The target is a DUF2564 domain-containing protein.

Target sequence: MSYEDGYKNLEQIELAIKAAQHMVGQATHSMDSEQLQAATAALEQAETQFKQALAYQGNIDEAFFAHSSALLDQATHQLEEAQDDYR

Starting nanobody, numbered sequentially along the chain: QVQLQESGGGLVQPGGSLRLSCAASGSLLTADMVGWYRQPPGKQREWVATILRSGRILYADSVKGRFAISRDNAKNTVYLQMNDLKPEDTAVYYCNAVDEDDNSWGQGTQVTVSS

The two are predicted to dock like this:
Amino acid sequence: MSYEDGYKNLEQIELAIKAAQHMVGQATHSMDSEQLQAATAALEQAETQFKQALAYQGNIDEAFFAHSSALLDQATHQLEEAQDDYR
Amino acid sequence: QVQLQESGGGLVQPGGSLRLSCAASGSLLTADMVGWYRQPPGKQREWVATILRSGRILYADSVKGRFAISRDNAKNTVYLQMNDLKPEDTAVYYCNAVDEDDNSWGQGTQVTVSS
């Protein structure tokens, strides 16, 4: 994969992570069970795409990886706390 | 700046095990992610496993279930336990640590799986 193709993939992956983060925020505000399930699925999909970015780390963008991992961690933590409260 | 040094590589028979260590001169606790990569002979470097700051762990499909990454914060060290080793796991293994300001690589440790 060329550097340019890897860069375009990283941008799309960041958007997927931000979309999952948004869905987690909405689901944790509403505490609706279907929204929580949808947020979980979106987060899993974003994590899968993040794993794809790790394969192309030879074209390192440390700001992207630092930011994206932090967003994934924040979204995961928020969802886990909401699900514990929901029980 | 974090300086990384890998150790624990060697020659092992198929089905064997090795444990790689990545010792850091700076705190790994502040890194957003710490991971292992490998470069097989004549191939491009490929991702193996990553541990995030939160402790969340990600594995490449080719090693899932056979390799385990872990972190010992008191020793400022990340490990890669490699079990059920196969000839295709033969590679130079590199440790990598990333945060907003830094992308650090070790010098690599050779793992050879051969009968």

All structures and outcomes below were computed, and none has been tested experimentally.

The first variant, D32→E + L52→I + D99→E, had a negative predicted effect. In the starting nanobody, which remained the reference, D32 in CDR1 lay against target A66, L52 in CDR2 against target S69 and D73, and D99 in CDR3 at the edge of the interface. The mutations kept each residue's chemical class but changed its length or branching. No reliable placement emerged, so the individual effects could not be separated.

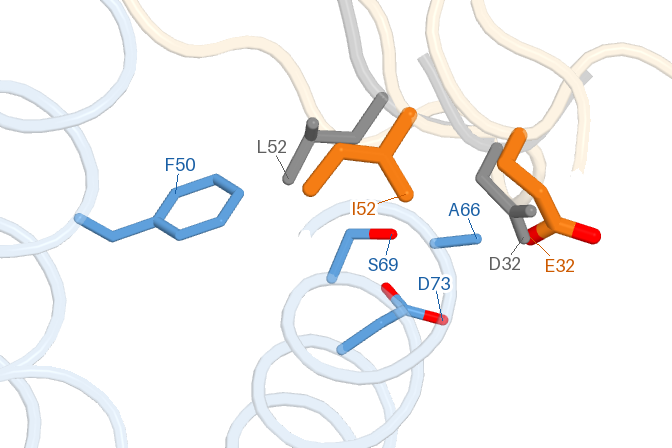
L52→I and D32→E near target F50, A66, S69 and D73, with old side chains gray, new ones orange and target residues blue. Here and below, any dashes link polar atoms that lie close in one sampled model; the text counts only contacts that most of the models share.

With T50→E + S54→Y + N96→D, the modelled interface deteriorated sharply. Binder S54 had hydrogen-bonded to target D73 and binder N96 to target Q57, while binder T50 grazed target L54. The variant could not be positioned with confidence. A charge beside a leucine and a bulky ring in place of a small serine were both plausible liabilities.

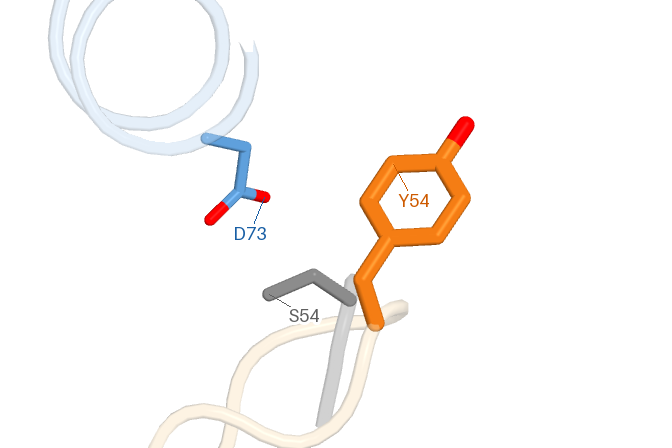
S54→Y near target D73, with the variant overlaid on the earlier design's pose.

The predicted effect of D32→I + M33→D + L58→Q was strongly negative. Binder M33 had rested on target L54 and F65, and binder L58 on target E47, F50 and K51. Making both polar probably left these hydrophobic patches poorly covered, although the resulting complex was too uncertain to show this.

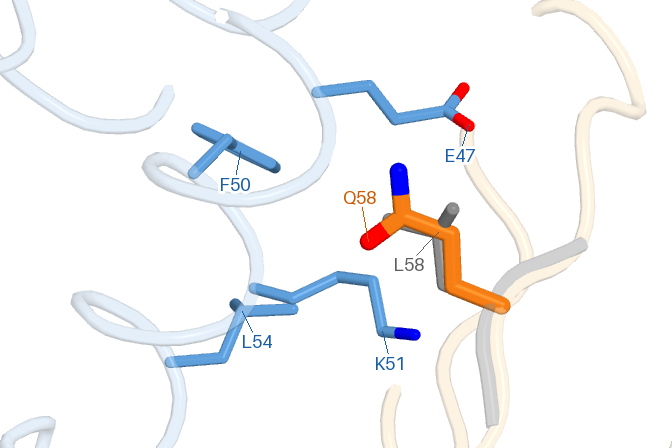
L58→Q near target E47, F50, K51 and L54, with the variant overlaid on the earlier design's pose.

M33→L + S54→A + I57→L improved the modelled interface and became the reference. Binder L33 kept target F65 but gave up target L54. Binder A54 still touched target D73 and hydrogen-bonded to it through the backbone, so the serine hydroxyl appeared dispensable. Position 57 made no lasting contact before or after. Elsewhere, the backbone of binder R53 also bonded to target D73, and framework W47 reached target A55. A closer fit of CDR2 may have helped, but no mutation was tested alone.

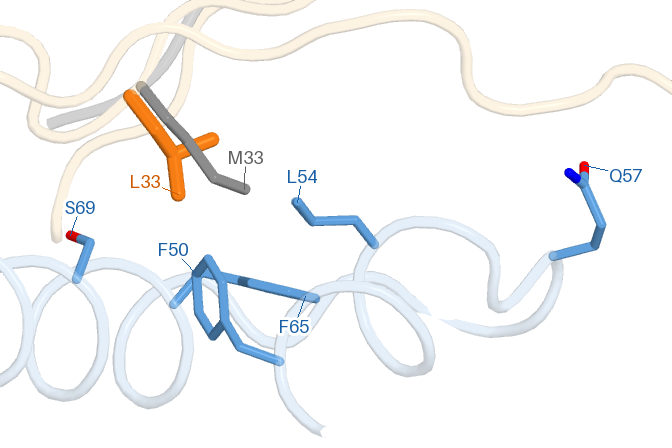
M33→L among target F50, L54, Q57, F65 and S69.

For L58→F + V98→I + E100→G, the predicted effect was positive, and all three were carried into the new reference. Binder F58 retained target E47 and F50 and exchanged K51 for L54. In CDR3, I98 added target F65 and A66 to the valine's contact with E62, while G100 remained peripheral. Binder L52 gained target F50, binder W105 met target I60, and binder D61 formed a salt bridge with target K51, although the R53 hydrogen bond disappeared. Broader hydrophobic coverage and one less acid near target E62 were both possible explanations.

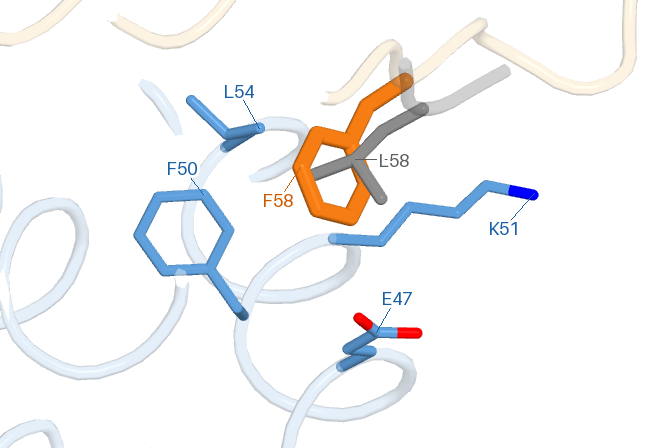
L58→F beside target E47, F50, K51 and L54.

The modelled interface deteriorated greatly under L33→V + T50→V + L52→N, and no dependable arrangement was found. In the reference, these binder positions covered target F65, L54 and F50, respectively. Shortening residue 33 and making residue 52 polar may have weakened the cover over both target phenylalanines.

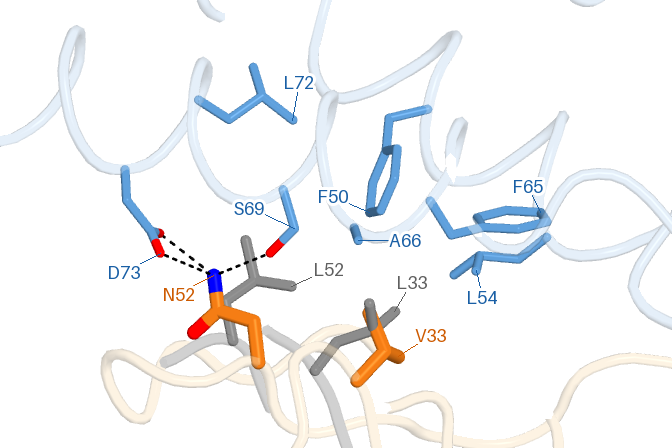
L52→N and L33→V near target F50, L54, F65, S69 and D73.

L33→V + R53→L + F58→L also had a large negative predicted effect. Binder V33 still reached target F65, and position 53 still only brushed target D73. Leucine at binder position 58 again touched target K51 instead of L54, and the links from binder D61 to target K51 and from binder W105 to target I60 vanished. Both had arrived with F58, suggesting, without proving, that the ring helped seat the framework.

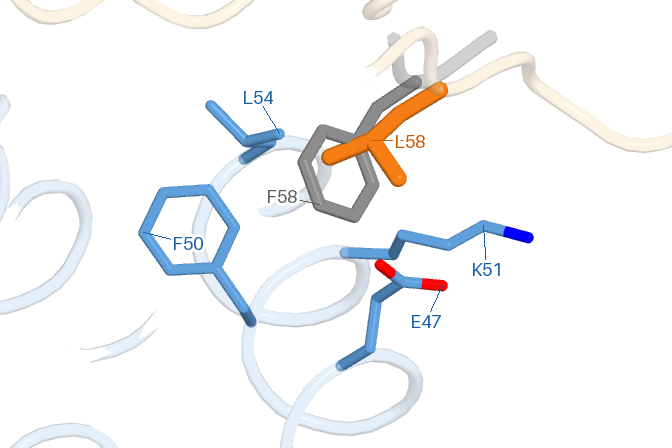
F58→L beside target E47, F50, K51 and L54.

L52→T alone made the modelled interface deteriorate markedly. Leucine had spanned target F50, S69 and D73, whereas threonine offered only a hydrogen bond to D73. Binder L33 picked up target S69, but F50 lost a partner. The new polar bond apparently could not replace the leucine's nonpolar reach.

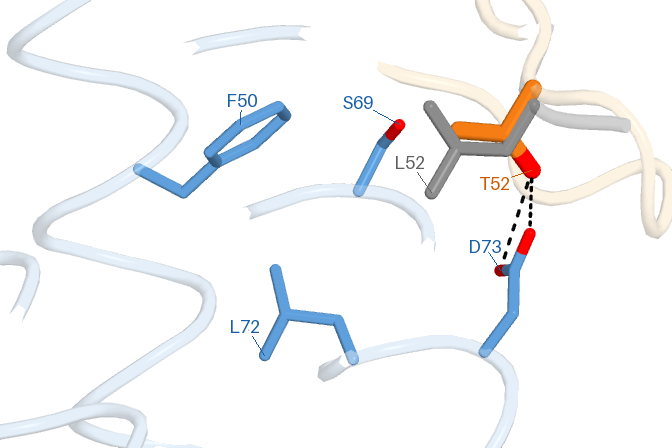
L52→T near target F50, S69, L72 and D73.

The single mutation R56→L had a strongly negative predicted effect. This CDR2 arginine had lain along target E47 and formed a salt bridge with it. Leucine cannot pair with a carboxylate, and the nanobody no longer had a credible placement, suggesting that the charge pair helped anchor it.

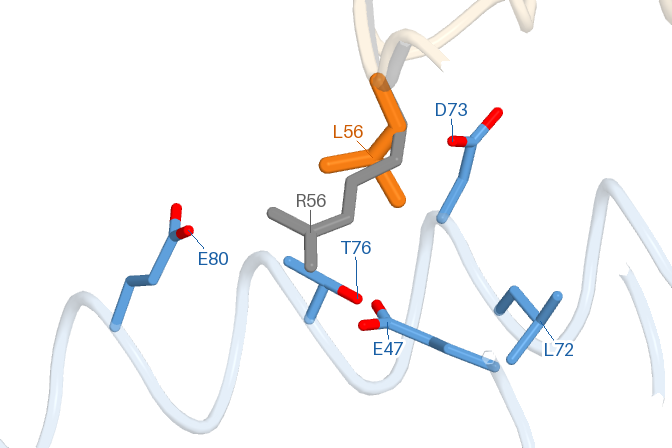
R56→L near target E47, L72 and D73, with the variant overlaid on the earlier design's pose.

With D32→S + I98→P + D102→L, the modelled interface deteriorated substantially. Binder S32 preserved the contact with target A66, and position 102 stayed clear of the target. Binder P98 kept target F65 but lost E62 and A66, and binder W105 left target I60. Proline's short reach and constrained backbone made it a plausible cause, though it was not isolated.

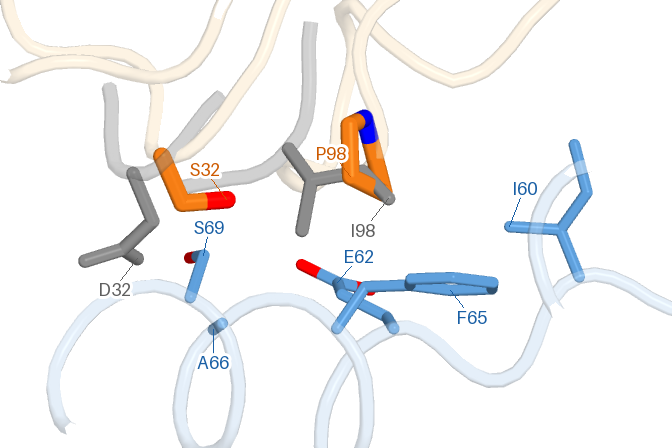
I98→P and D32→S near target I60, E62, F65, A66 and S69.

A54→G left the modelled interface essentially unchanged, and the reference kept its alanine. Glycine lost the close nonbonded contact with target D73 but preserved the backbone hydrogen bond. At this binder position, the main chain seemed to matter more than the methyl group.

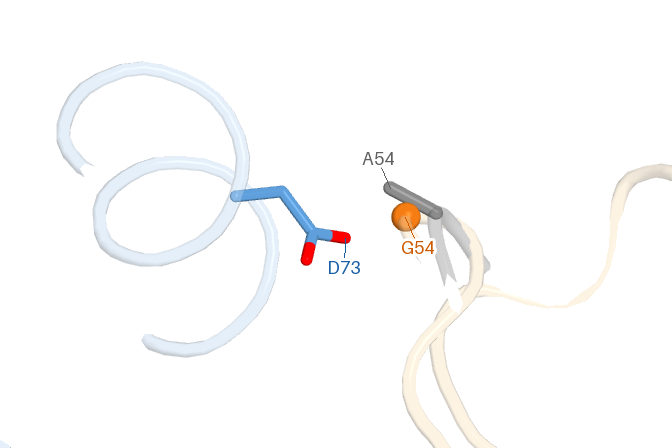
A54→G beside target D73.

The predicted effect of T50→W + R56→T + D102→Y was heavily negative, with no trustworthy complex to inspect. Threonine at binder position 56 could not supply the salt bridge to target E47, and tryptophan may have been too large for the space binder T50 occupied against target L54. Binder D102 had had no stable contact to lose.

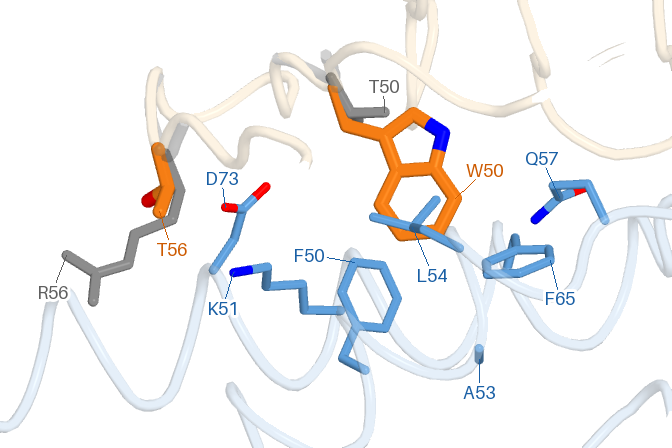
T50→W and R56→T near target F50, L54, F65 and D73, with the variant overlaid on the earlier design's pose.

F58→P caused the modelled interface to deteriorate severely. The phenylalanine had covered target E47, F50 and L54, and without it the nanobody's position became uncertain. Proline both removes the aromatic surface and lacks the backbone NH used in strand pairing, so the damage could have involved the binder's own fold.

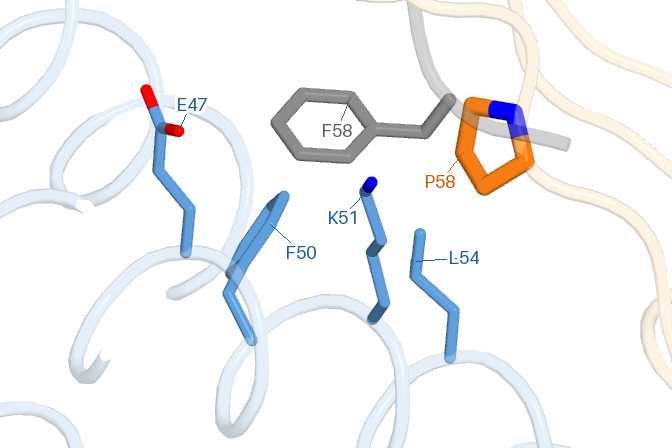
F58→P beside target E47, F50, K51 and L54.

For L52→V + I98→L + D101→N, the predicted effect was strongly negative. Binder L52 had reached target F50, binder I98 had fitted against target E62, F65 and A66, and binder D101 had skimmed target E62 and A63. No convincing placement remained. Valine, like threonine, may have been too short at position 52, although the other mutations could have contributed.

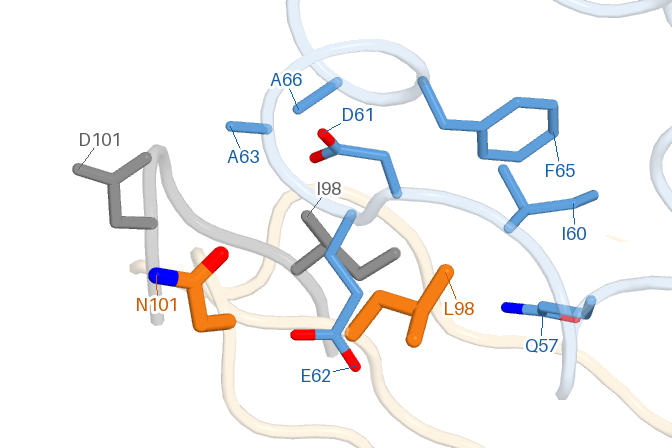
I98→L and D101→N near target I60, E62, A63, F65 and A66.

The modelled interface deteriorated steeply with L52→K + A54→Q + D101→L. Lysine might have paired with target D73, but it also put a charge where leucine had covered target F50. Glutamine added bulk at a binder position where only small residues had been seen to fit. Neither explanation could be checked, because the binding mode was unresolved.

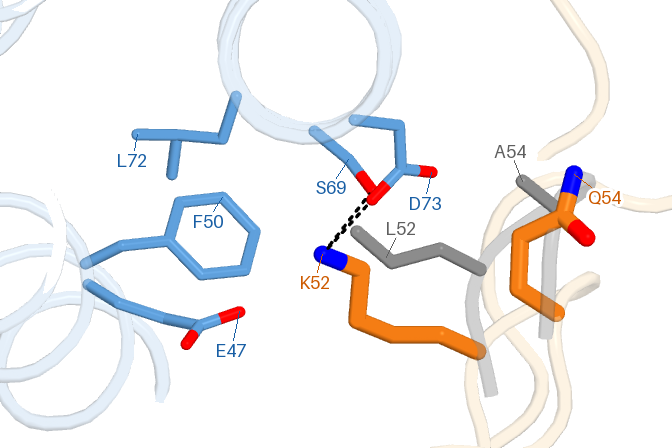
L52→K and A54→Q near target F50, S69, L72 and D73.

On its own, L33→F had a large negative predicted effect. The new ring kept target F65 and added target L54, while binder F58 lost its contact with that same leucine. The two rings may have competed for space. Since methionine at position 33 had also touched both target residues in a poorer design, reaching more of them was no guarantee of a better fit.

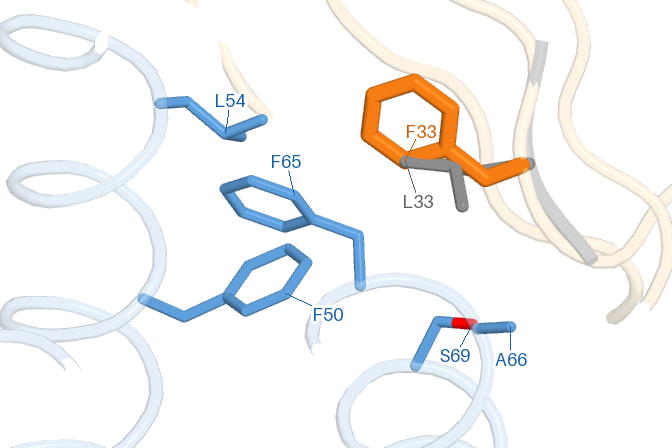
L33→F among target F50, L54, F65, A66 and S69.

The modelled interface improved with D32→N, which entered the reference. Both side chains lay against target A66, so the contacts did not explain the gain. Asparagine has nearly the shape of aspartate without its charge, which may suit a target face bearing acidic E62 and D73. The earlier neutral replacements, isoleucine and serine, had come with other mutations and could not test this idea.

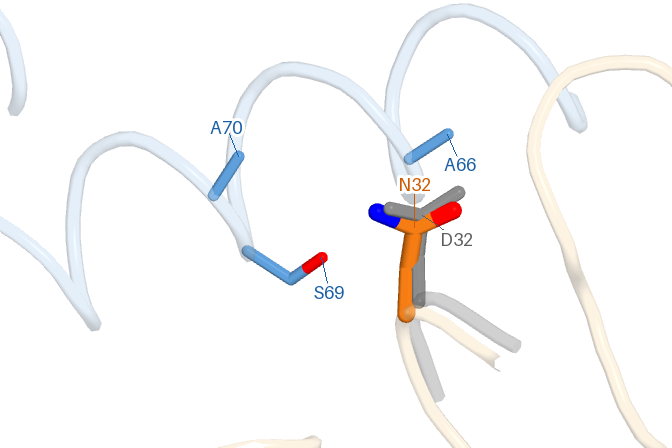
D32→N near target A66, S69 and A70.

N32→D + A54→G + R56→L had a strongly negative predicted effect, and the nanobody adopted a different pose. Binder D32 left target A66 to hydrogen-bond with target H22, binder G54 lost target D73, and binder L56 lay against target Q45 instead of bridging to E47. The result agreed with the single mutations, which had favored N32 and R56 and tolerated glycine at 54.

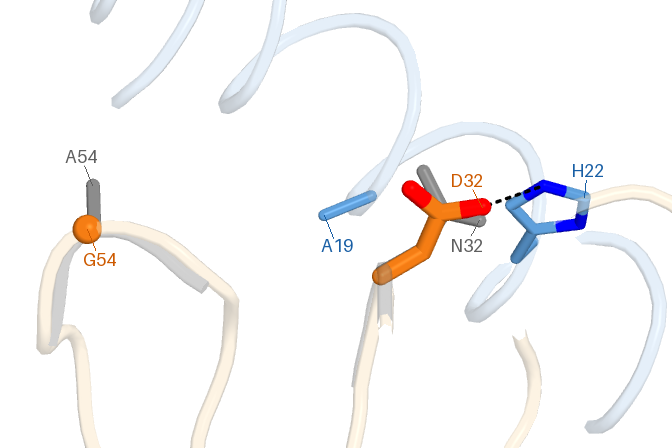
N32→D and A54→G with target A19 and H22, the old binder being overlaid on the new pose.

Under T50→M + R56→H + F58→H, the modelled interface deteriorated drastically and no well-defined complex was obtained. Binder T50 had touched target L54, R56 had paired with target E47, and F58 now lay across target E47, F50, K51 and L54. Histidine is shorter than arginine, mostly uncharged at neutral pH and more polar than phenylalanine, so it probably filled neither role.

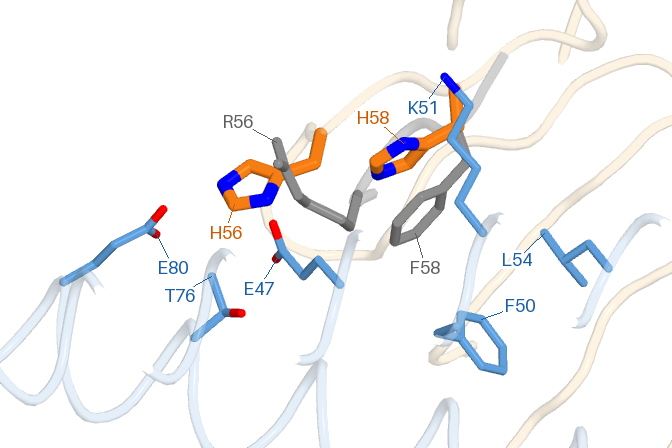
F58→H and R56→H near target E47, F50, K51 and L54.

The best design overall carried D32→N + M33→L + S54→A + I57→L + L58→F + V98→I + E100→G. Its modelled interface was greatly improved over the start, although predicted with only moderate confidence.

Final sequence: QVQLQESGGGLVQPGGSLRLSCAASGSLLTANLVGWYRQPPGKQREWVATILRAGRLFYADSVKGRFAISRDNAKNTVYLQMNDLKPEDTAVYYCNAIDGDDNSWGQGTQVTVSS

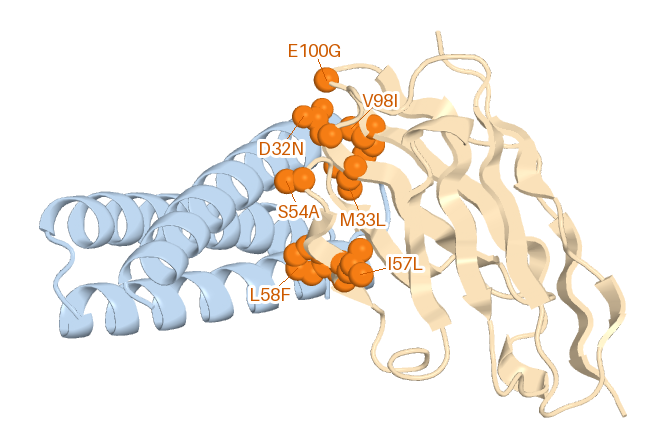
The whole final complex, with the target pale blue, the binder pale orange and side chains that differ from the start as orange spheres.

The predictions favored well-fitted hydrophobic cover over target F50, L54 and F65. On the binder, this meant leucines at 33 and 52 and phenylalanine at 58, supported by T50 and framework W47. Framework Y37 and W105 met target I60, while I98 and N103 lay against target E62. Around this core, the favored polar features were salt bridges from binder R56 to target E47 and from binder D61 to target K51, a small residue at binder position 54 offering its backbone to target D73, and neutral N32 beside target A66.

The clearest changes to avoid, each unfavorable alone in the predictions, were trading binder L52 for the shorter, polar threonine, replacing R56 with leucine, enlarging L33 to phenylalanine and putting proline at 58. Combined mutations also argued, less directly, against polar residues at 33 and 58, bulky ones at 50 and 54, and proline at 98.